The target is an acyl carrier protein from Oceanospirillales, and the binder is a nanobody.

Target sequence: MINNEKLIDILVKSGVDVEKENIHAEQSFEDMGLDSLDMFNFFTEIDEQLGVEIPDDDFEGMNNLDEVRLYLVSKLDG

Starting nanobody, numbered sequentially along the chain shown: QVQLQESGGGSVQAGGSLRLSCVASGSTLTPIATDWYRQAPGKQRELVAGIWSSGGTRYGDFVKGRFTISRDNAKNTVYLQMDSLKPEDTAVYYCAALYRIGPHTPVQYWGHGTQVTVSS

Whether each mutation strengthens, weakens or preserves binding is a computed judgment, as are all the structures and contacts described here; none of it has been measured.

The first candidate changes two neighbors in CDR3, H104->R and T105->W. The binder bearing them is predicted to underperform the starting design, our first lead, by a wide margin. In the lead, H104 lies against the target's T44, D47 and E48 and hydrogen-bonds to D47, while T105 only grazes F40. The model finds no reliable placement for the new side chains, so the contacts cannot say which mutation does the harm. The lead stays as it was.

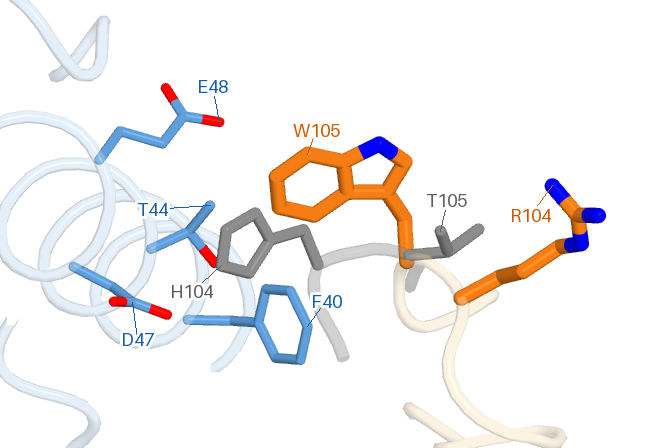
H104->R and T105->W, laid onto the earlier design's pose, near target residues F40, T44, D47 and E48, with the old side chains gray, the new ones orange and the target blue. Each close-up shows one of several predicted models, with close polar atoms joined by dashes; only those that persist from model to model count as bonds in the text.

The second candidate combines S53->K in CDR2 with L98->Q and H104->N in CDR3. This variant, set against the current lead, is predicted to be a far weaker binder of the target. Before the change, S53 hydrogen-bonds to the target's E60, L98 sits against S36, L37 and F40, and H104 holds D47. None of the replacements has a dependable modelled position. Polar Q98 probably suits the greasy L37 and F40 poorly, but three mutations arrive together and the blame cannot be divided. The lead is unchanged.

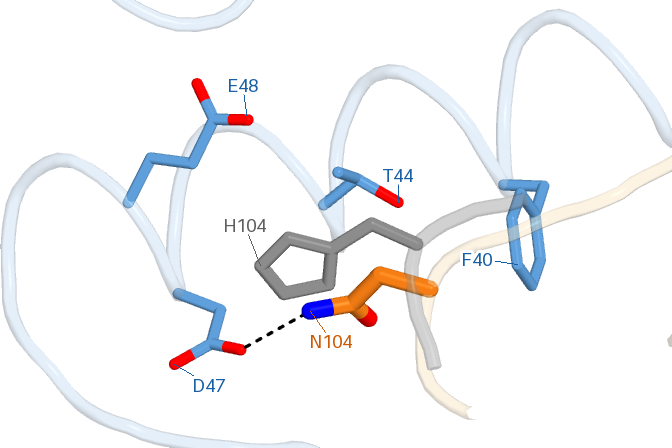
H104->N near target residues F40, T44, D47 and E48.

Now L98->T is tried alone. For the binder carrying it, the association with the target is predicted to be strongly disfavored relative to the current lead. T98 gains a hydrogen bond to the target's S36 and still touches L37, but it no longer reaches F40. Elsewhere, S53 and S54 lose their hydrogen bonds to E60. The likely reason is that threonine, smaller and more polar than leucine, covers less of the hydrophobic surface. L98 is kept.

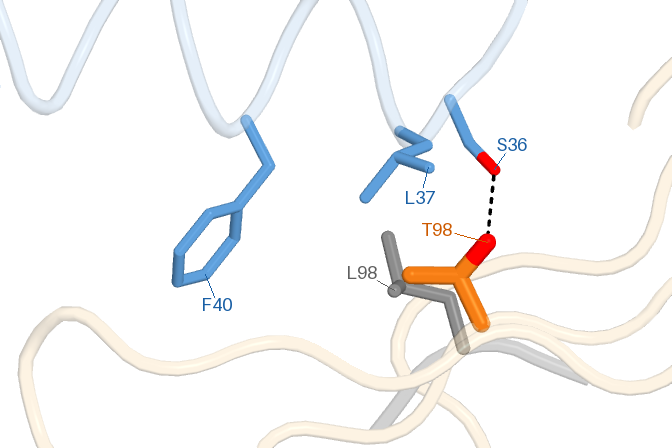
L98->T near target residues S36, L37 and F40.

The next candidate pairs L98->F with P106->T, both in CDR3. Together they are expected to lower affinity for the target greatly. F98 keeps all of leucine's partners, S36, L37 and F40, whereas T106 keeps F40 but loses the L37 contact that P106 makes. S53 and S54 again lose hydrogen bonds to E60, and R100 comes away from F40. Keeping the same neighbors at 98 is evidently not enough here, though the pairing hides which mutation matters more. Neither is carried forward.

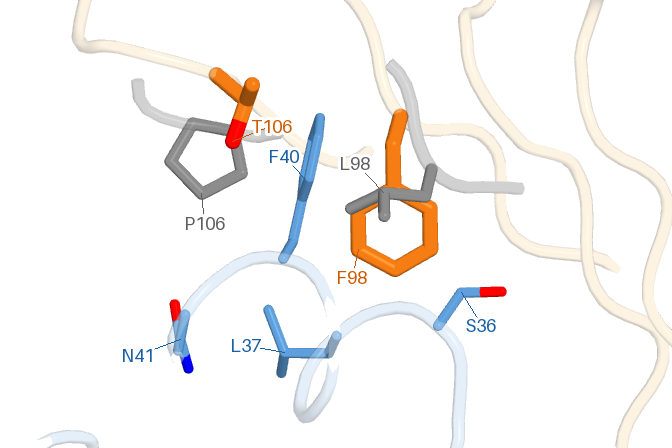
L98->F and P106->T near target residues S36, L37, F40 and N41.

In CDR1, A33->P is a single mutation at a residue that only brushes the target's S36. Predicted binding of the target after this change deteriorates sharply. P33 brushes S36 just as A33 does, but its neighbor I32 loses its contact with F40. That loss may contribute, yet the contacts don't fully explain so large a drop. A33 remains in the lead.

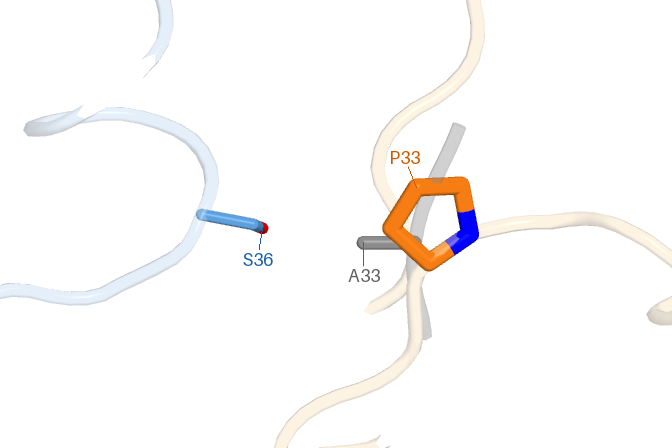
A33->P near target residue S36.

At the end of CDR2, Y59->N is tested alone. The binder bearing it is predicted to perform about like the current lead. Y59 hydrogen-bonds to the target's E30 through its backbone, and N59 does the same. Because the side chain doesn't make this bond, exchanging it plausibly costs little. H104 also gains a hydrogen bond to E48, with no clear benefit. The lead keeps Y59.

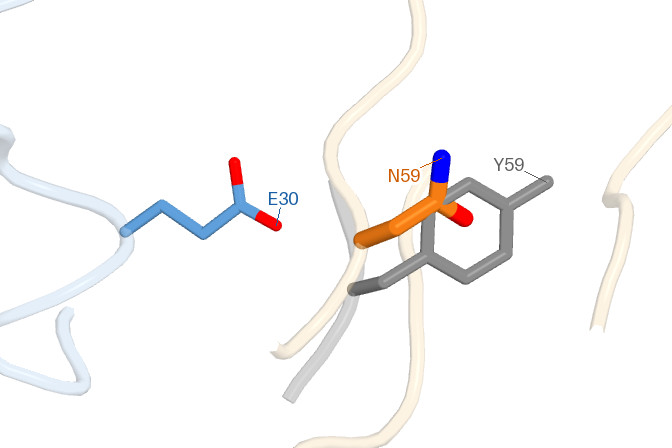
Y59->N near target residue E30.

Another candidate joins D35->L in CDR1 to Q108->F in CDR3. This variant, set against the current lead, is predicted to be a much weaker binder of the target. The binder's D35 sits near the target's own D35, an uncomfortable pairing of like charges, but it also hydrogen-bonds to both the side chain and the backbone of S36. Leucine cannot replace those side-chain bonds, which may outweigh the relief from repulsion. Q108 has only slight contact with L37, and neither new residue is placed reliably, so the split between them is unknown. The lead stands.

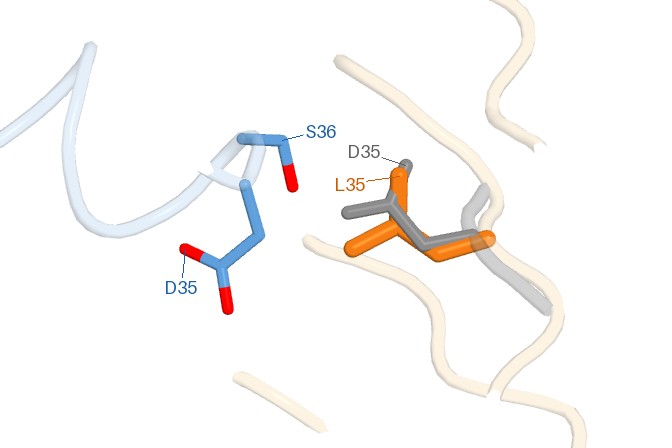
D35->L, laid onto the earlier design's pose, near target residues D35 and S36.

Next come R58->Y in CDR2 and H104->R in CDR3. For the binder carrying both, the association with the target is predicted to be favored over the current lead. R58 makes only light contact with the target's E30, L34, D35 and S36; Y58 settles against E30. R104 keeps T44 and E48 and forms a salt bridge with D47, where H104 had a hydrogen bond. Positive charge facing acidic residues is a likely advantage, although the gain belongs to the pair. H104->R also appeared in the first candidate, so its value seems to depend on its companions. Both mutations enter the new lead.

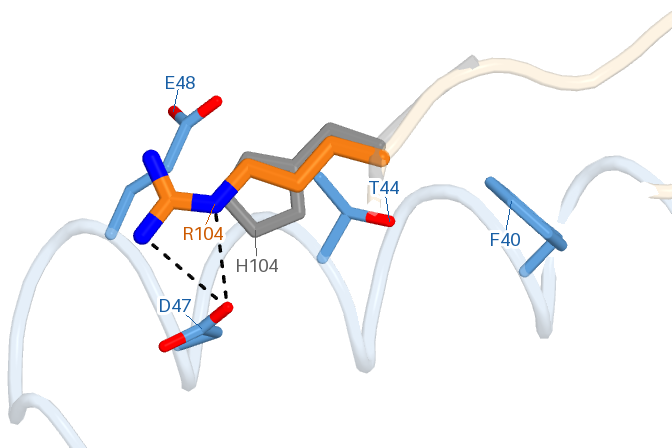
H104->R near target residues F40, T44, D47 and E48.

Three asparagines follow: I32->N in CDR1, W52->N in CDR2 and R100->N in CDR3. Together they are expected to lower affinity for the target severely. In the lead, I32 touches F40, W52 covers S36, M39, F59 and E60, and R100 contacts F40 while bridging to D56. Asparagine offers neither the hydrophobic bulk of the first two nor the charge of the third, a plausible reason for the loss. With no dependable placement for the new residues, their shares cannot be separated. All three originals stay.

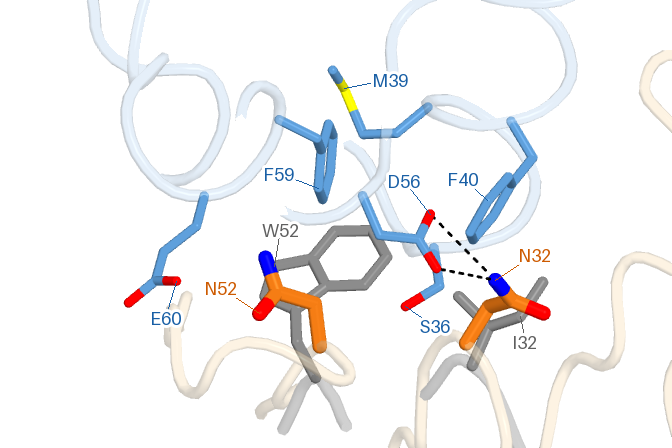
W52->N and I32->N near target residues S36, M39, F40, D56, F59 and E60.

W52 changes again in a candidate with W52->L, T105->W and Q108->D. Predicted binding of the target by this binder deteriorates markedly. L52 is still hydrophobic but smaller than tryptophan and not aromatic, so it may cover less of the surface around M39 and F59. D108 also adds negative charge to a binder facing many acids. The new side chains lack a trustworthy position, and no single mutation can be blamed. The lead is retained.

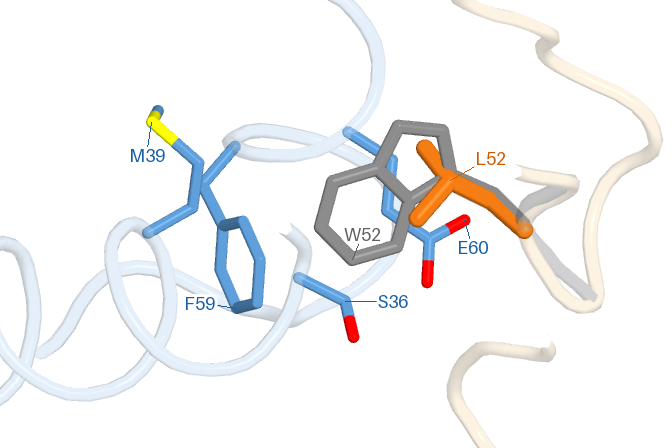
W52->L, laid onto the earlier design's pose, near target residues S36, M39, F59 and E60.

In CDR3, P103->R is made alone. The binder bearing it is predicted to outperform the current lead. P103 merely skims the target's F40, whereas R103 forms salt bridges with D47 and E53. I32 also gains contact with D56 and F59, and a backbone hydrogen bond to E60 passes from S54 to G56. Placing a positive charge between two acids is the likeliest source of the gain. R103 joins the lead.

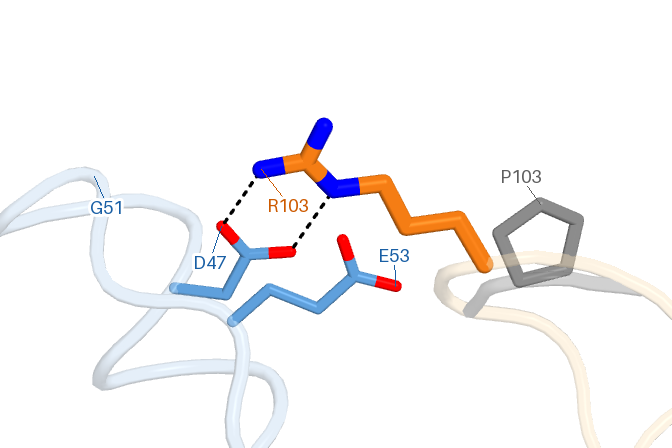
P103->R near target residues D47, G51 and E53.

The following candidate carries I32->H and A33->D in CDR1 with R103->K in CDR3. This variant, set against the current lead, is predicted to be a far weaker binder of the target. I32 now touches F40, D56 and F59, and histidine is more polar than that setting favors; D33 adds a negative charge beside S36. K103 keeps the positive charge, so charge loss at 103 isn't the explanation. The modelled positions are unreliable, and the cause stays open. Nothing is carried forward.

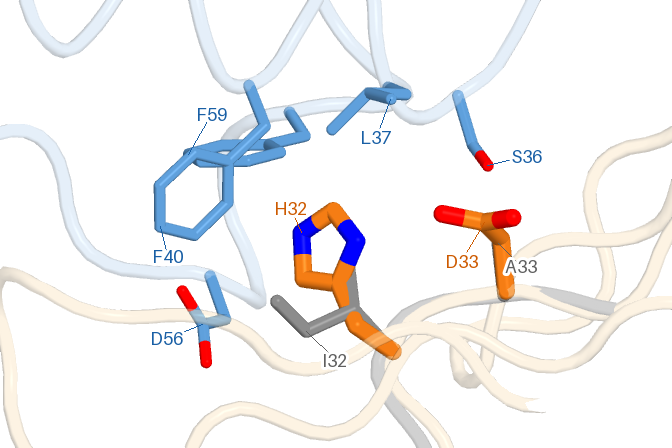
I32->H and A33->D, laid onto the earlier design's pose, near target residues S36, L37, F40, D56 and F59.

D35->S in CDR1 is now combined with R100->E in CDR3. For the binder carrying both, the association with the target is predicted to be strongly disfavored relative to the current lead. S35 gives up the hydrogen bonds to S36 and only grazes it, though Y58 forms new ones there. E100 still touches F40 but loses the salt bridge to D56, and its negative charge now probably repels that acid. The two effects cannot be weighed separately. D35 and R100 stay.

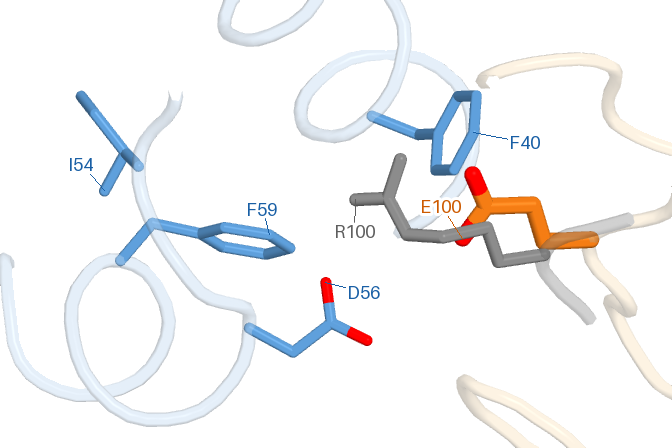
R100->E near target residues F40, I54, D56 and F59.

R103->N tests the recently added arginine by itself. It is expected to lower affinity for the target greatly. N103 has no lasting contact with the target, so the salt bridges to D47 and E53 vanish; I32 leaves D56, and R104 loses T44 and some of its contact with D47. Removing the charge is the likely cause. The lead keeps R103.

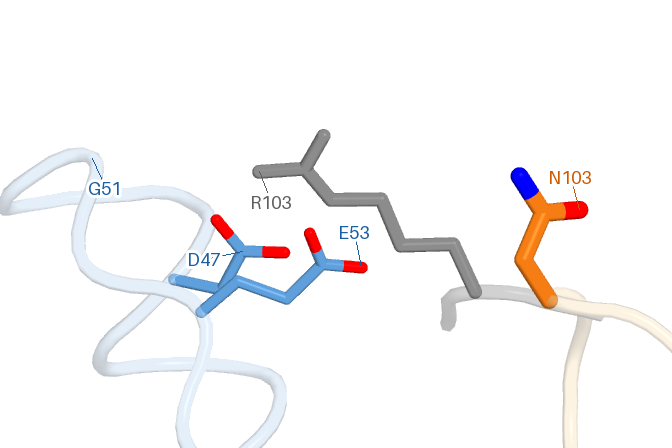
R103->N near target residues D47, G51 and E53.

Y58->R in CDR2 comes with L98->A and P106->T in CDR3. Predicted binding of the target after these mutations deteriorates badly. R58 exchanges tyrosine's contact with E30 for a hydrogen bond to S36. A98 retains only F40, and T106 again loses L37. The shrinkage at 98 probably uncovers hydrophobic surface, but the trio doesn't isolate it. The lead is unaltered.

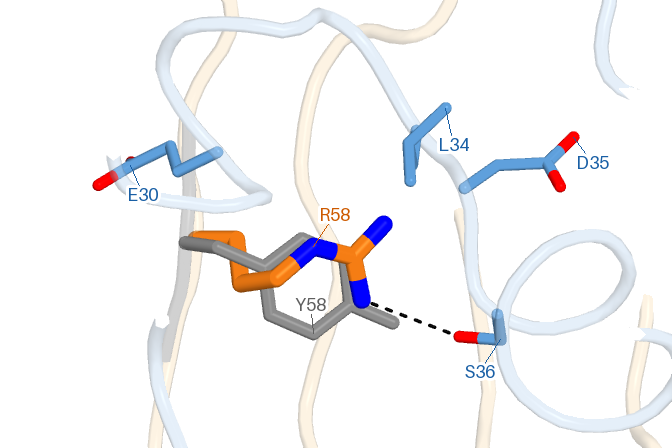
Y58->R near target residues E30, L34, D35 and S36.

One more candidate unites S54->G and Y58->F in CDR2 with I101->V in CDR3. The binder bearing them is predicted to outperform the current lead. G54 makes a backbone hydrogen bond to the target's E60, where S54 had only slight contact. F58 keeps E30 and adds D35 and S36, while residue 101 has no lasting target contact before or after. Q108 also settles against L37. The broader contact at 58 may help, but the gain belongs to the group. All three mutations are adopted.

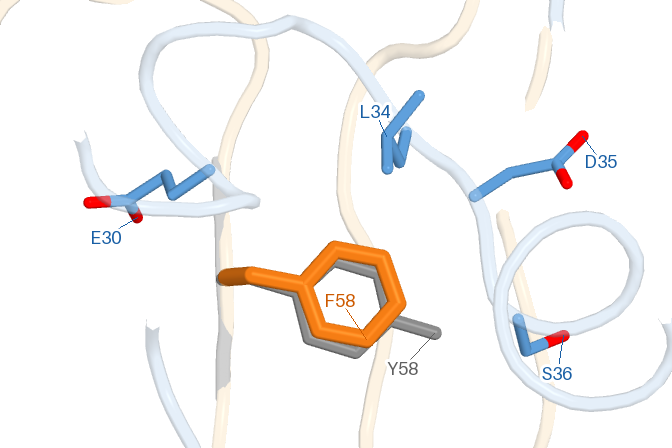
Y58->F near target residues E30, L34, D35 and S36.

This candidate is the overall best, carrying S54->G, R58->F, I101->V, P103->R and H104->R relative to the start, and it is predicted to bind far better than the starting design.

Final nanobody: QVQLQESGGGSVQAGGSLRLSCVASGSTLTPIATDWYRQAPGKQRELVAGIWSGGGTFYGDFVKGRFTISRDNAKNTVYLQMDSLKPEDTAVYYCAALYRVGRRTPVQYWGHGTQVTVSS

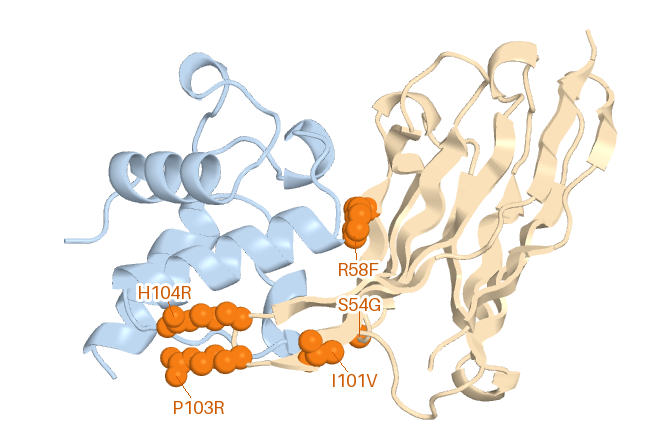
The whole final complex, with the target pale blue, the nanobody pale orange and the side chains that differ from the start shown as orange spheres.

The predictions suggest that this target wants a binder that covers a hydrophobic patch and answers the acids around it. For the patch, they favor leucine at 98, against S36, L37 and F40: every replacement tried there fares far worse, though only threonine is tested alone. Tryptophan at 52, isoleucine at 32 and proline at 106 also look worth keeping, with less certainty, since their replacements always come in company.

For the acids, arginine at 103 has the clearest support. Adding it alone helps, and removing it alone hurts. Arginine at 104, facing D47, belongs to a successful pair but also to a failed one, so it needs compatible neighbors. Arginine at 100 suits D56; asparagine and glutamate there both appear in poor combinations. At 58, an aromatic side chain is favored over arginine, again only from grouped mutations, a reminder that positive charge isn't useful everywhere.

The binder's D35 seems worth preserving for its bonds to S36, despite the target's acid nearby. Where the backbone makes the contact, as at 59, the side chain appears freer to vary. What to avoid, on these predictions, is polar or shortened side chains over the patch, new negative charge facing the acids, and proline at 33. Tryptophan at 105 also deserves caution, as both combinations containing it do poorly.